# Minibinder variants against ribose-5-phosphate isomerase

The target is ribose-5-phosphate isomerase from Eurotiomycetidae.

Target sequence: MASVSVIETAKRAAGKAAVENHYPKDAKFVGIGSGSTIVYVVEAIKESGVDTSATKYVPTGFQSKQLILSAGLTAVDFDSLPEGTVLDVAFDGADEVDDDLNLIKGGGACLFQEKIVALQAKEFICVADSRKLQSRLLSNWKYIPIEVAPIAAARVLTALREIGSIQPALRLNTDPKQGPLKTDQAFYIIDAPFPTLLTQSDVAAGKGGSGKDGIWEVEALSRAIKQIPGVLDVGIFSGLTGPQARALGGVGGQKPIAAYFGMPDGSVSVRKAAA

Starting binder sequence: MIKKYFGKYSPEAQELVREIEEAIREYEEAKKNADSPEGKKRLKEAKKYLMRLLNIYFGGEDGDLFAFERFYKEVFL

The predicted pose of the binder on its target:
């Protein structure tokens, strides 16, 4: 088991590499995700020596915003962006990453803001430590976070069981007297366990993934959950990269173009999206 | 006085929680003495260091970003 200092050092290395390779000179708008790994992305931006005075940083929640501000950077909330604004790049972490660069996010309950920020960025870069590096989603991480309207929570729980989730549950606050966790959108989070998710390569190899017997391919599950009435969004980041989305006339994508993993030995492993 | 925000946490986080407790004490002491240029610099650095630790803890696997928000409002505002 890696020590806490080894894990934090690995996160720092990954953040530095991601910024060195993907932070554009003369950036105008940069998305900054949530969680502990993103601390090291902001640190790397500051240590790089780039001029940040004309750059606006777009947070994904309260913690992200305070991180930006405490670093002396200019924060602009997503809903304050001028119409048509496109972010040059967005950096964020993940709870797990598969071979196809699909992500699980939402362990920190910020998944909706994280998704809309990534979708507005030309490029989305994932930064993580080696524990998040997997061949398939739901290998080490145990559930899909789902953001739901409170009035619909019971019906969504039922629908999730019907599509193969085993004991999906409403997420509670760490302080039990506060009741269910409420997101910035005043919604709830349901944590929905599923069997390990198949990749597109698995589907091409004939391994299934249509939901039969609760066995899902990543994108198929994401669509199945997203269409349940009352779901705001799903903690699955899949589909198109930013460049792929732009090739089809869009702006950004949910799948990162690269994921940077800090390894226990101090190296950084990089997983890149297929062209 | 801050334990209500940490909840239960893993043994692996114990050192970080101890560091945060020490950083809170330094921040509060620095507030008491913030009249001089040296005191203002001490306060700024204490807050910066504490904020870094809070982001690491509350953004990690043991943390709750909404507990971070409640903590922030109580301590800094």
């Amino acid at each position: 088991m890696a020590s806490v200092s080894v894990i934090e050092t690995a996160k720092r290395a990954a953040g530095k590499a991601a910024v060195e390779n993907h932070y554009p000179k003369d950036a105008k708008f940069v998305g900054i995700g949530s969680g502990s790994t993103i601390v090291y992305v902001v640190e790397a931006i500051k240590e790089s020596g780039v001029d940040t005075s004309a750059t606006k940083y777009v947070p994904t929640g309260f913690q992200s915003k305070q991180l930006i501000l405490s670093a002396g950077l200019t924060a602009v909330d997503f809903d304050s962006l001028p119409e048509g604004t496109v972010l040059d790049v967005a950096f964020d972490g993940a709870d797990e990453v598969d071979d196809d660069l699909n992500l699980i996010k939402g362990g920190g309950a910020c998944l909706f803001q994280e998704k809309i920020v990534a979708l507005q960025a030309k490029e989305f870069i994932c930064v993580a430590d080696s524990r998040k590096l997997q061949s398939r989603l739901l290998s080490n991480w145990k559930y899909i976070p789902i953001e739901v309207a409170p009035i619909a929570a019971a019906r969504v729980l039922t629908a999730l069981r019907e599509i193969g989730s085993i004991q999906p549950a409403l997420r509670l606050n760490t302080d039990p007297k506060q009741g269910p966790l409420k997101t910035d959108q005043a919604f709830y989070i349901i944590d929905a366990p599923f069997p390990t998710l198949l990749t597109q390569s698995d589907v091409a190899a004939g391994k299934g993934g249509s939901g039969k017997d609760g066995i899902w391919e990543v994108e198929a599950l994401s669509r199945a959950i997203k269409q349940i009435p009352g779901v705001l969004d799903v903690g699955i980041f899949s589909g198109l990269t930013g460049p792929q989305a732009r090739a089809l006339g869009g702006v950004g994508g949910q799948k990162p173009i690269a994921a940077y993993f800090g390894m226990p030995d101090g190296s950084v492993s990089v997983r890149k999206a297929a062209a | 006085m801050i334990k209500k925000y940490f909840g239960k946490y893993s043994p692996e986080a114990q050192e970080l929680v101890r560091e945060i407790e020490e950083a809170i004490r330094e921040y509060e002491e620095a507030k008491k003495n913030a009249d001089s240029p040296e005191g203002k610099k001490r306060l700024k650095e204490a807050k910066k260091y504490l904020m870094r630790l809070l982001n690491i803890y509350f953004g990690g696997e043991d943390g709750d970003l909404f507990a971070f928000e409640r903590f922030y409002k109580e301590v800094f505002l």

All structures and outcomes described here were predicted by a model, and none was measured in an experiment.

Variant 1. M51S/F68T/E69I changed binder helices 3 and 4. M51 had packed against target Q66, F68 against target F62, Q63 and Q66, and E69 against target F62, near the like charge of target D184. The variant came out far behind the parent sequence in the prediction and was dropped. It had no reliable pose. Shortening M51 and F68 probably removed useful packing, although the mutations were not tested separately.

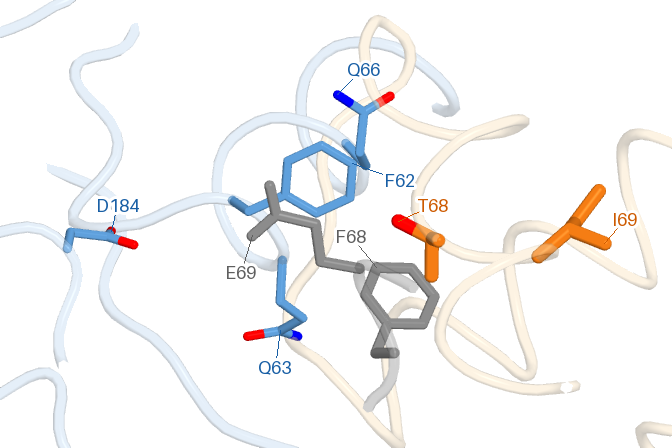
F68T/E69I overlaid on the parent's pose near target F62, Q63, Q66 and D184, with old side chains gray, new ones orange and target residues blue. Here and below, any dashes link polar atoms that lie close in one sampled model; only those that persist from model to model count as bonds in the text.

Variant 2. I56M replaced a helix 3 residue that had rested on target V39. The predicted effect was positive, and this became the parent sequence. M56 packed on target E8, binder N55 picked up V39, and binder M51 lost target Q66. The longer, more flexible methionine may have helped by reaching another target helix while its neighbor covered V39.

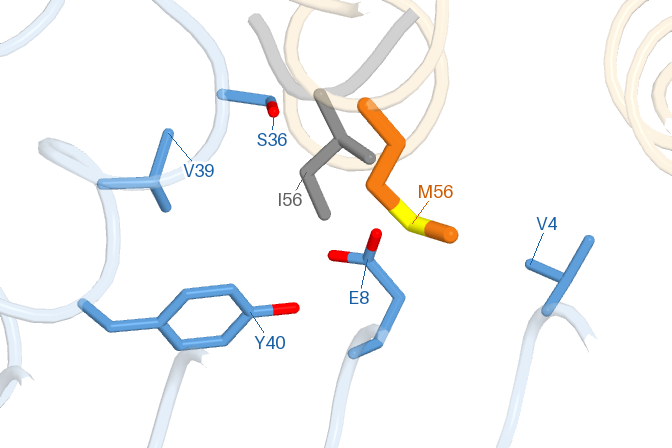
I56M with target V4, E8, S36, V39 and Y40.

Variant 3. N55W/L65P/F66I altered N55, which had touched target V39 and hydrogen-bonded to target Q63. In helix 4, L65 had packed on Q63, and F66 on target A109, L181, T183 and D184. The predicted effect was strongly negative, so the parent was retained. W55 spread over target V39, Q63, L67 and S70 without the hydrogen bond, P65 touched target G108, and I66 kept only L181. Lost packing and a proline's backbone constraints may have outweighed the tryptophan's added coverage.

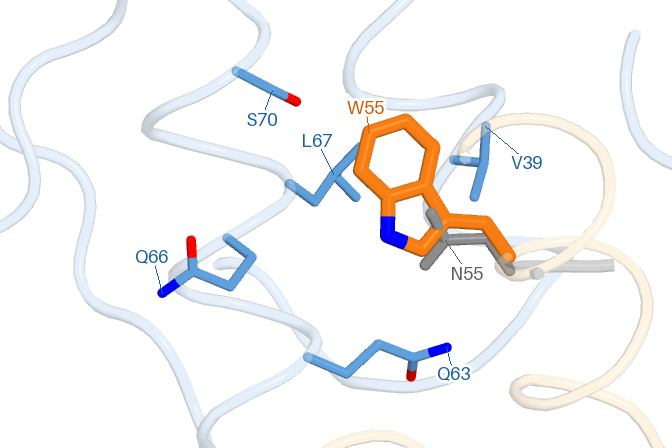
N55W with target V39, Q63, Q66, L67 and S70.

Variant 4. P37E/N55L/L65K combined a helix 3 position lacking steady target contact with N55 and L65, which had both engaged target Q63. This set fell far behind in the prediction and was discarded. The model could not place the binder with confidence, leaving no contacts to show which mutation mattered.

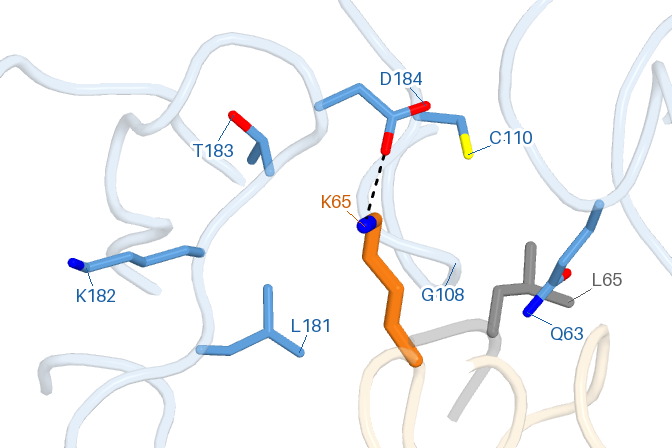
L65K with target Q63, G108, C110, L181, K182, T183 and D184.

Variant 5. N55S/G59E/Y72E replaced N55, at target V39 and Q63, and G59, whose backbone had hydrogen-bonded to that of target S36. It also removed Y72, which had packed on target F62 and Q66 and hydrogen-bonded to the latter. The predicted effect was again heavily negative, and the parent stayed. No dependable pose emerged. A glutamate at 59 may have crowded the close backbone approach, while one at 72 offered no ring for packing.

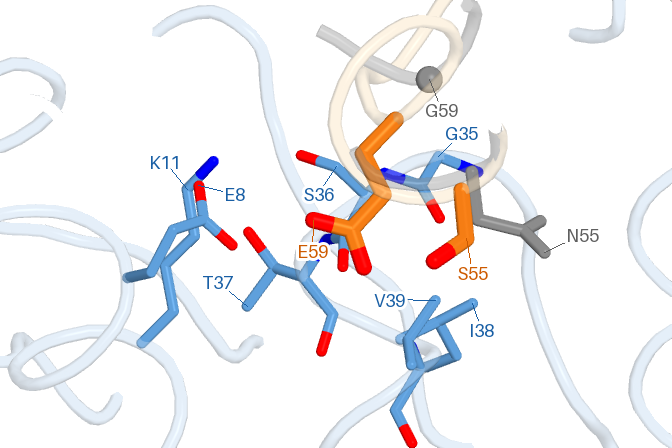
G59E and N55S overlaid on the parent's pose, with target E8, K11 and G35 through V39.

Variant 6. F66N removed the binder ring that had lain against target A109, L181, T183 and D184. The variant came out about level in the prediction and was not adopted. N66 packed on target N173 and L181 and hydrogen-bonded to N173 and the backbone of target K182. Elsewhere, binder M51 gained target Q66 and S70, N55 traded target V39 for L67, and L65 lost target Q63. Polar bonding apparently made up for the missing aromatic packing.

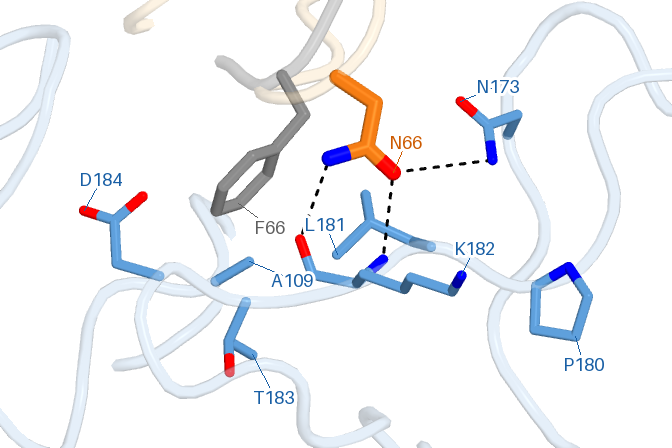
F66N with target A109, N173 and P180 through D184.

Variant 7. R52K/F68R/E69F changed R52, which had no steady contact in this parent, along with F68, on target F62 and Q63, and E69, on target F62 near D184. In the prediction it finished far behind and was set aside. Its placement was uncertain. A charged arginine may have been a poor substitute for the F68 ring, but the other mutations could also have contributed.

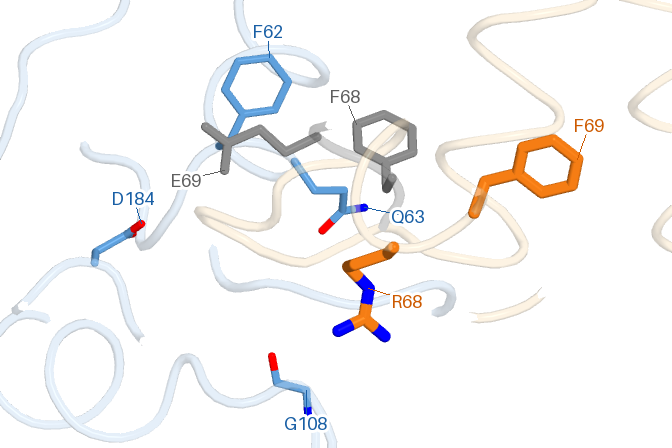
F68R/E69F overlaid on the parent's pose, with target F62, Q63, G108 and D184.

Variant 8. A13R/L65F/F66P involved A13 in helix 2, which had no regular target partner, L65 on target Q63, and F66 on the target patch around L181. The predicted effect was negative, leaving the parent in place. The pose shifted, with F65 touching target S34, Q63, G108 and C110, P66 touching only L181, and R13 making no lasting contact. Proline supplied neither broad packing nor side-chain hydrogen bonds and may have distorted helix 4.

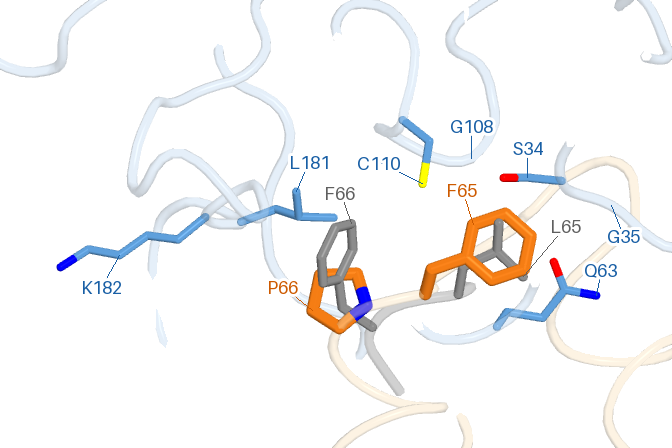
L65F/F66P with target S34, G35, Q63, G108, C110, L181 and K182.

Variant 9. F6L/N55L/M56I changed F6 in helix 1, which had grazed target T174, N55, at target V39 and Q63, and M56, on target E8. It came out ahead in the prediction and became the parent sequence. L55 packed on target Q63, Q66 and L67, with a backbone hydrogen bond to Q63. I56 returned to V39, binder F68 regained target Q66, and L6 had no steady contact. Because position 56 had reverted, the advance over the starting binder lay with F6L, N55L or both. Leucine plausibly suited the nonpolar surface around L67, though it had not rescued variant 4.

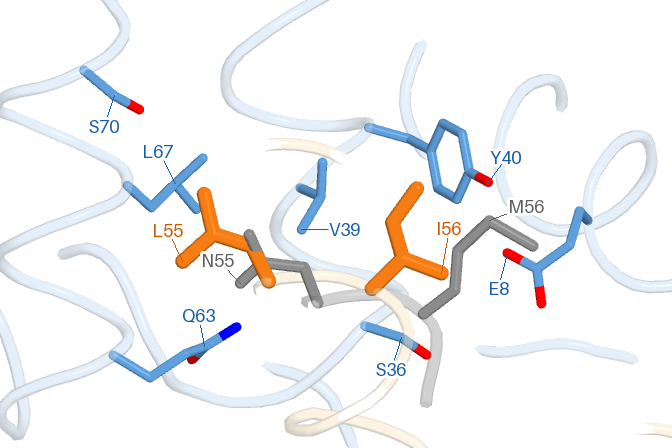
N55L/M56I with target E8, S36, V39, Y40, Q63, L67 and S70.

Variant 10. L55Y/E61L/E69Q replaced L55, on target Q63, Q66 and L67, the loop residue E61, salt-bridged to target R131, and E69, on target F62 near D184. A large negative effect was predicted, and the mutations were dropped. No pose was convincing. Leucine could not form the salt bridge, and tyrosine may have been too bulky at 55, as tryptophan may have been earlier.

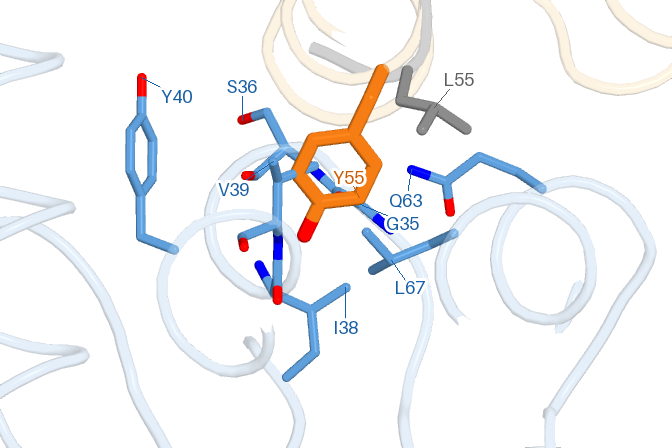
L55Y overlaid on the parent's pose, with target G35, S36, I38, V39, Y40, Q63 and L67.

Variant 11. L6F/I56L/G59S changed L6, which had no consistent contact, I56, on target V39, and G59, bonded to the backbone of target S36. The prediction put it far behind the parent, which was kept. The binder had no well-defined placement. Together with variant 5, this suggested little room for a side chain at 59, although neither variant isolated that change.

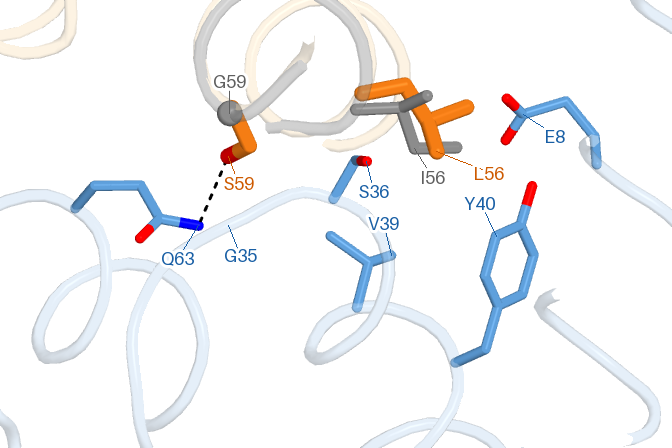
G59S and I56L with target E8, G35, S36, V39, Y40 and Q63.

Variant 12. Y72F removed the hydroxyl from a binder ring that had packed on target F62 and Q66 and hydrogen-bonded to Q66. The predicted effect was essentially neutral, and tyrosine was retained. F72 preserved the packing without the hydrogen bond, so the ring probably mattered more than the hydroxyl.

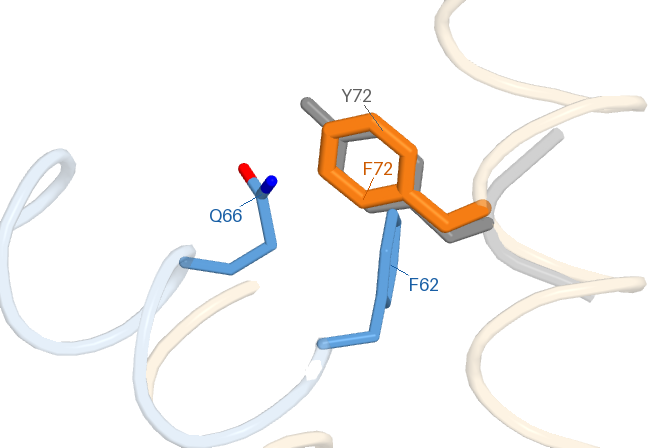
Y72F with target F62 and Q66.

Variant 13. Y5Q/E12L/A13Y changed helices 1 and 2. Y5 had lacked steady contact, E12 had packed on target M1 and V4, and A13 had brushed V4. The variant came out far behind in the prediction and was not kept. Q5 found no regular partner, L12 only skimmed V4, and Y13 packed on V4 and hydrogen-bonded to target E8. Binder E61 gained packing on target R131, while L55 lost target Q66. These modest shifts did not explain so large a drop.

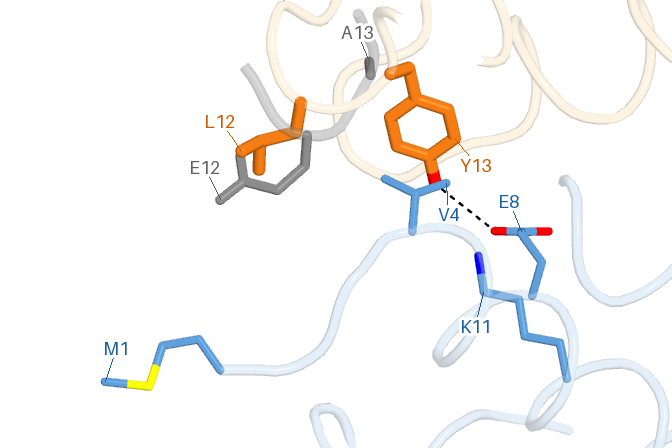
A13Y and E12L with target M1, V4, E8 and K11.

Variant 14. L65K put a positive charge where binder leucine had packed on target Q63 and G108. Its predicted effect was negative, so the parent stood. K65 turned to target T183 and formed a salt bridge with target D184. Binder F66 traded target A109 for N173, and L55 lost its hydrogen bond to Q63 and its packing on target Q66. In this setting, the salt bridge apparently did not repay those losses.

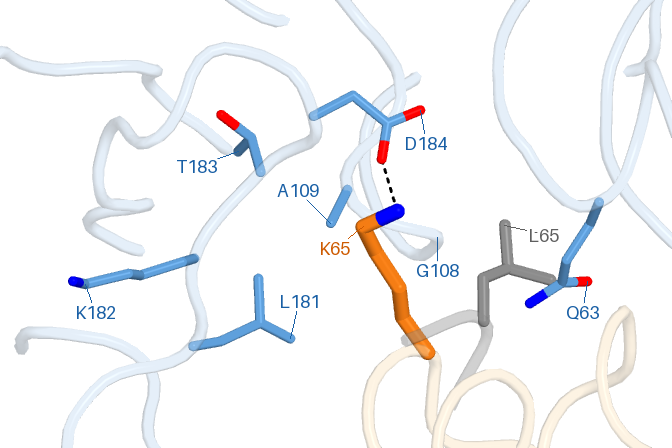
L65K with target Q63, G108, A109 and L181 through D184.

Variant 15. E26R/L65K/F66N changed E26 in helix 2, which had no steady contact, L65, on target Q63 and G108, and F66, on target A109, L181 and T183. It came out ahead in the prediction and replaced the parent sequence. K65 again engaged target T183 and D184, N66 hydrogen-bonded to target N173 and the K182 backbone, and binder R70 gained a hydrogen bond to N173. L55 lost the same contacts as in variant 14, and R26 had no steady partner. L65K alone had been unfavorable and F66N neutral on an earlier parent, so they may have cooperated as a polar pair, though a contribution from E26R could not be excluded.

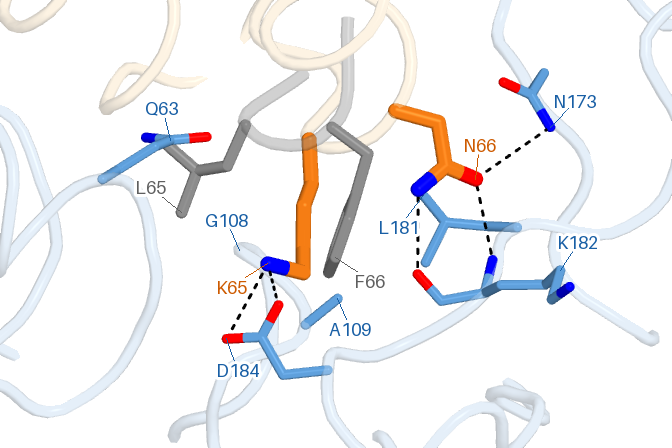
F66N and L65K with target Q63, G108, A109, N173, L181, K182 and D184.

Variant 15 was the best design overall, carrying F6L/E26R/N55L/L65K/F66N relative to the start. It came out far ahead of the starting binder in the prediction, with a confidently modelled interface.

Final binder sequence: MIKKYLGKYSPEAQELVREIEEAIRRYEEAKKNADSPEGKKRLKEAKKYLMRLLLIYFGGEDGDKNAFERFYKEVFL

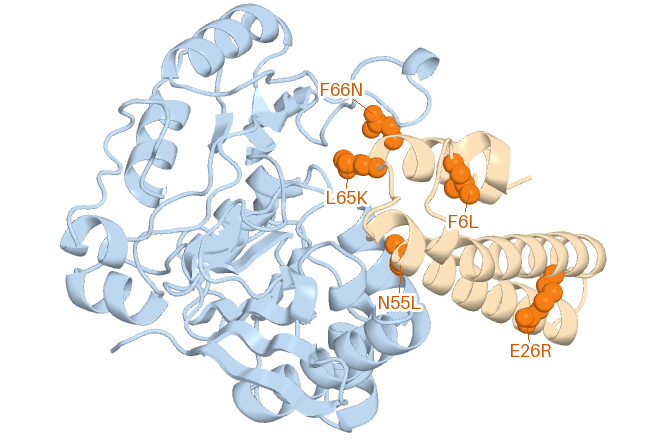
The whole final complex, with the target pale blue, the binder pale orange and side chains that differ from the start as orange spheres.

The predictions favored an interface carried by binder helices 3 and 4 and the loop between them. Its nonpolar part used leucine at 55 against target Q63 and L67, isoleucine or methionine at 56 near target V39, and aromatic rings at 68 and 72 against target F62 and Q66. Glycine at 59 allowed backbone pairing with target S36. Its polar part paired binder R52 with target E43, E61 with target R131, and D64 with target T174. Along the target loop containing N173 and D184, lysine at 65 was favored only in the variant that also had N66 and R26.

The predictions disfavored L65K alone, as well as variants with proline at 65 or 66, a large aromatic at 55, a side chain at 59, no ring at 68 or 72, or no acid at 61. Binder E69 lay near the like-charged target D184, yet every variant replacing it fell far behind. Apart from L65K, these cautions came from combined mutations and remain tentative for any single position.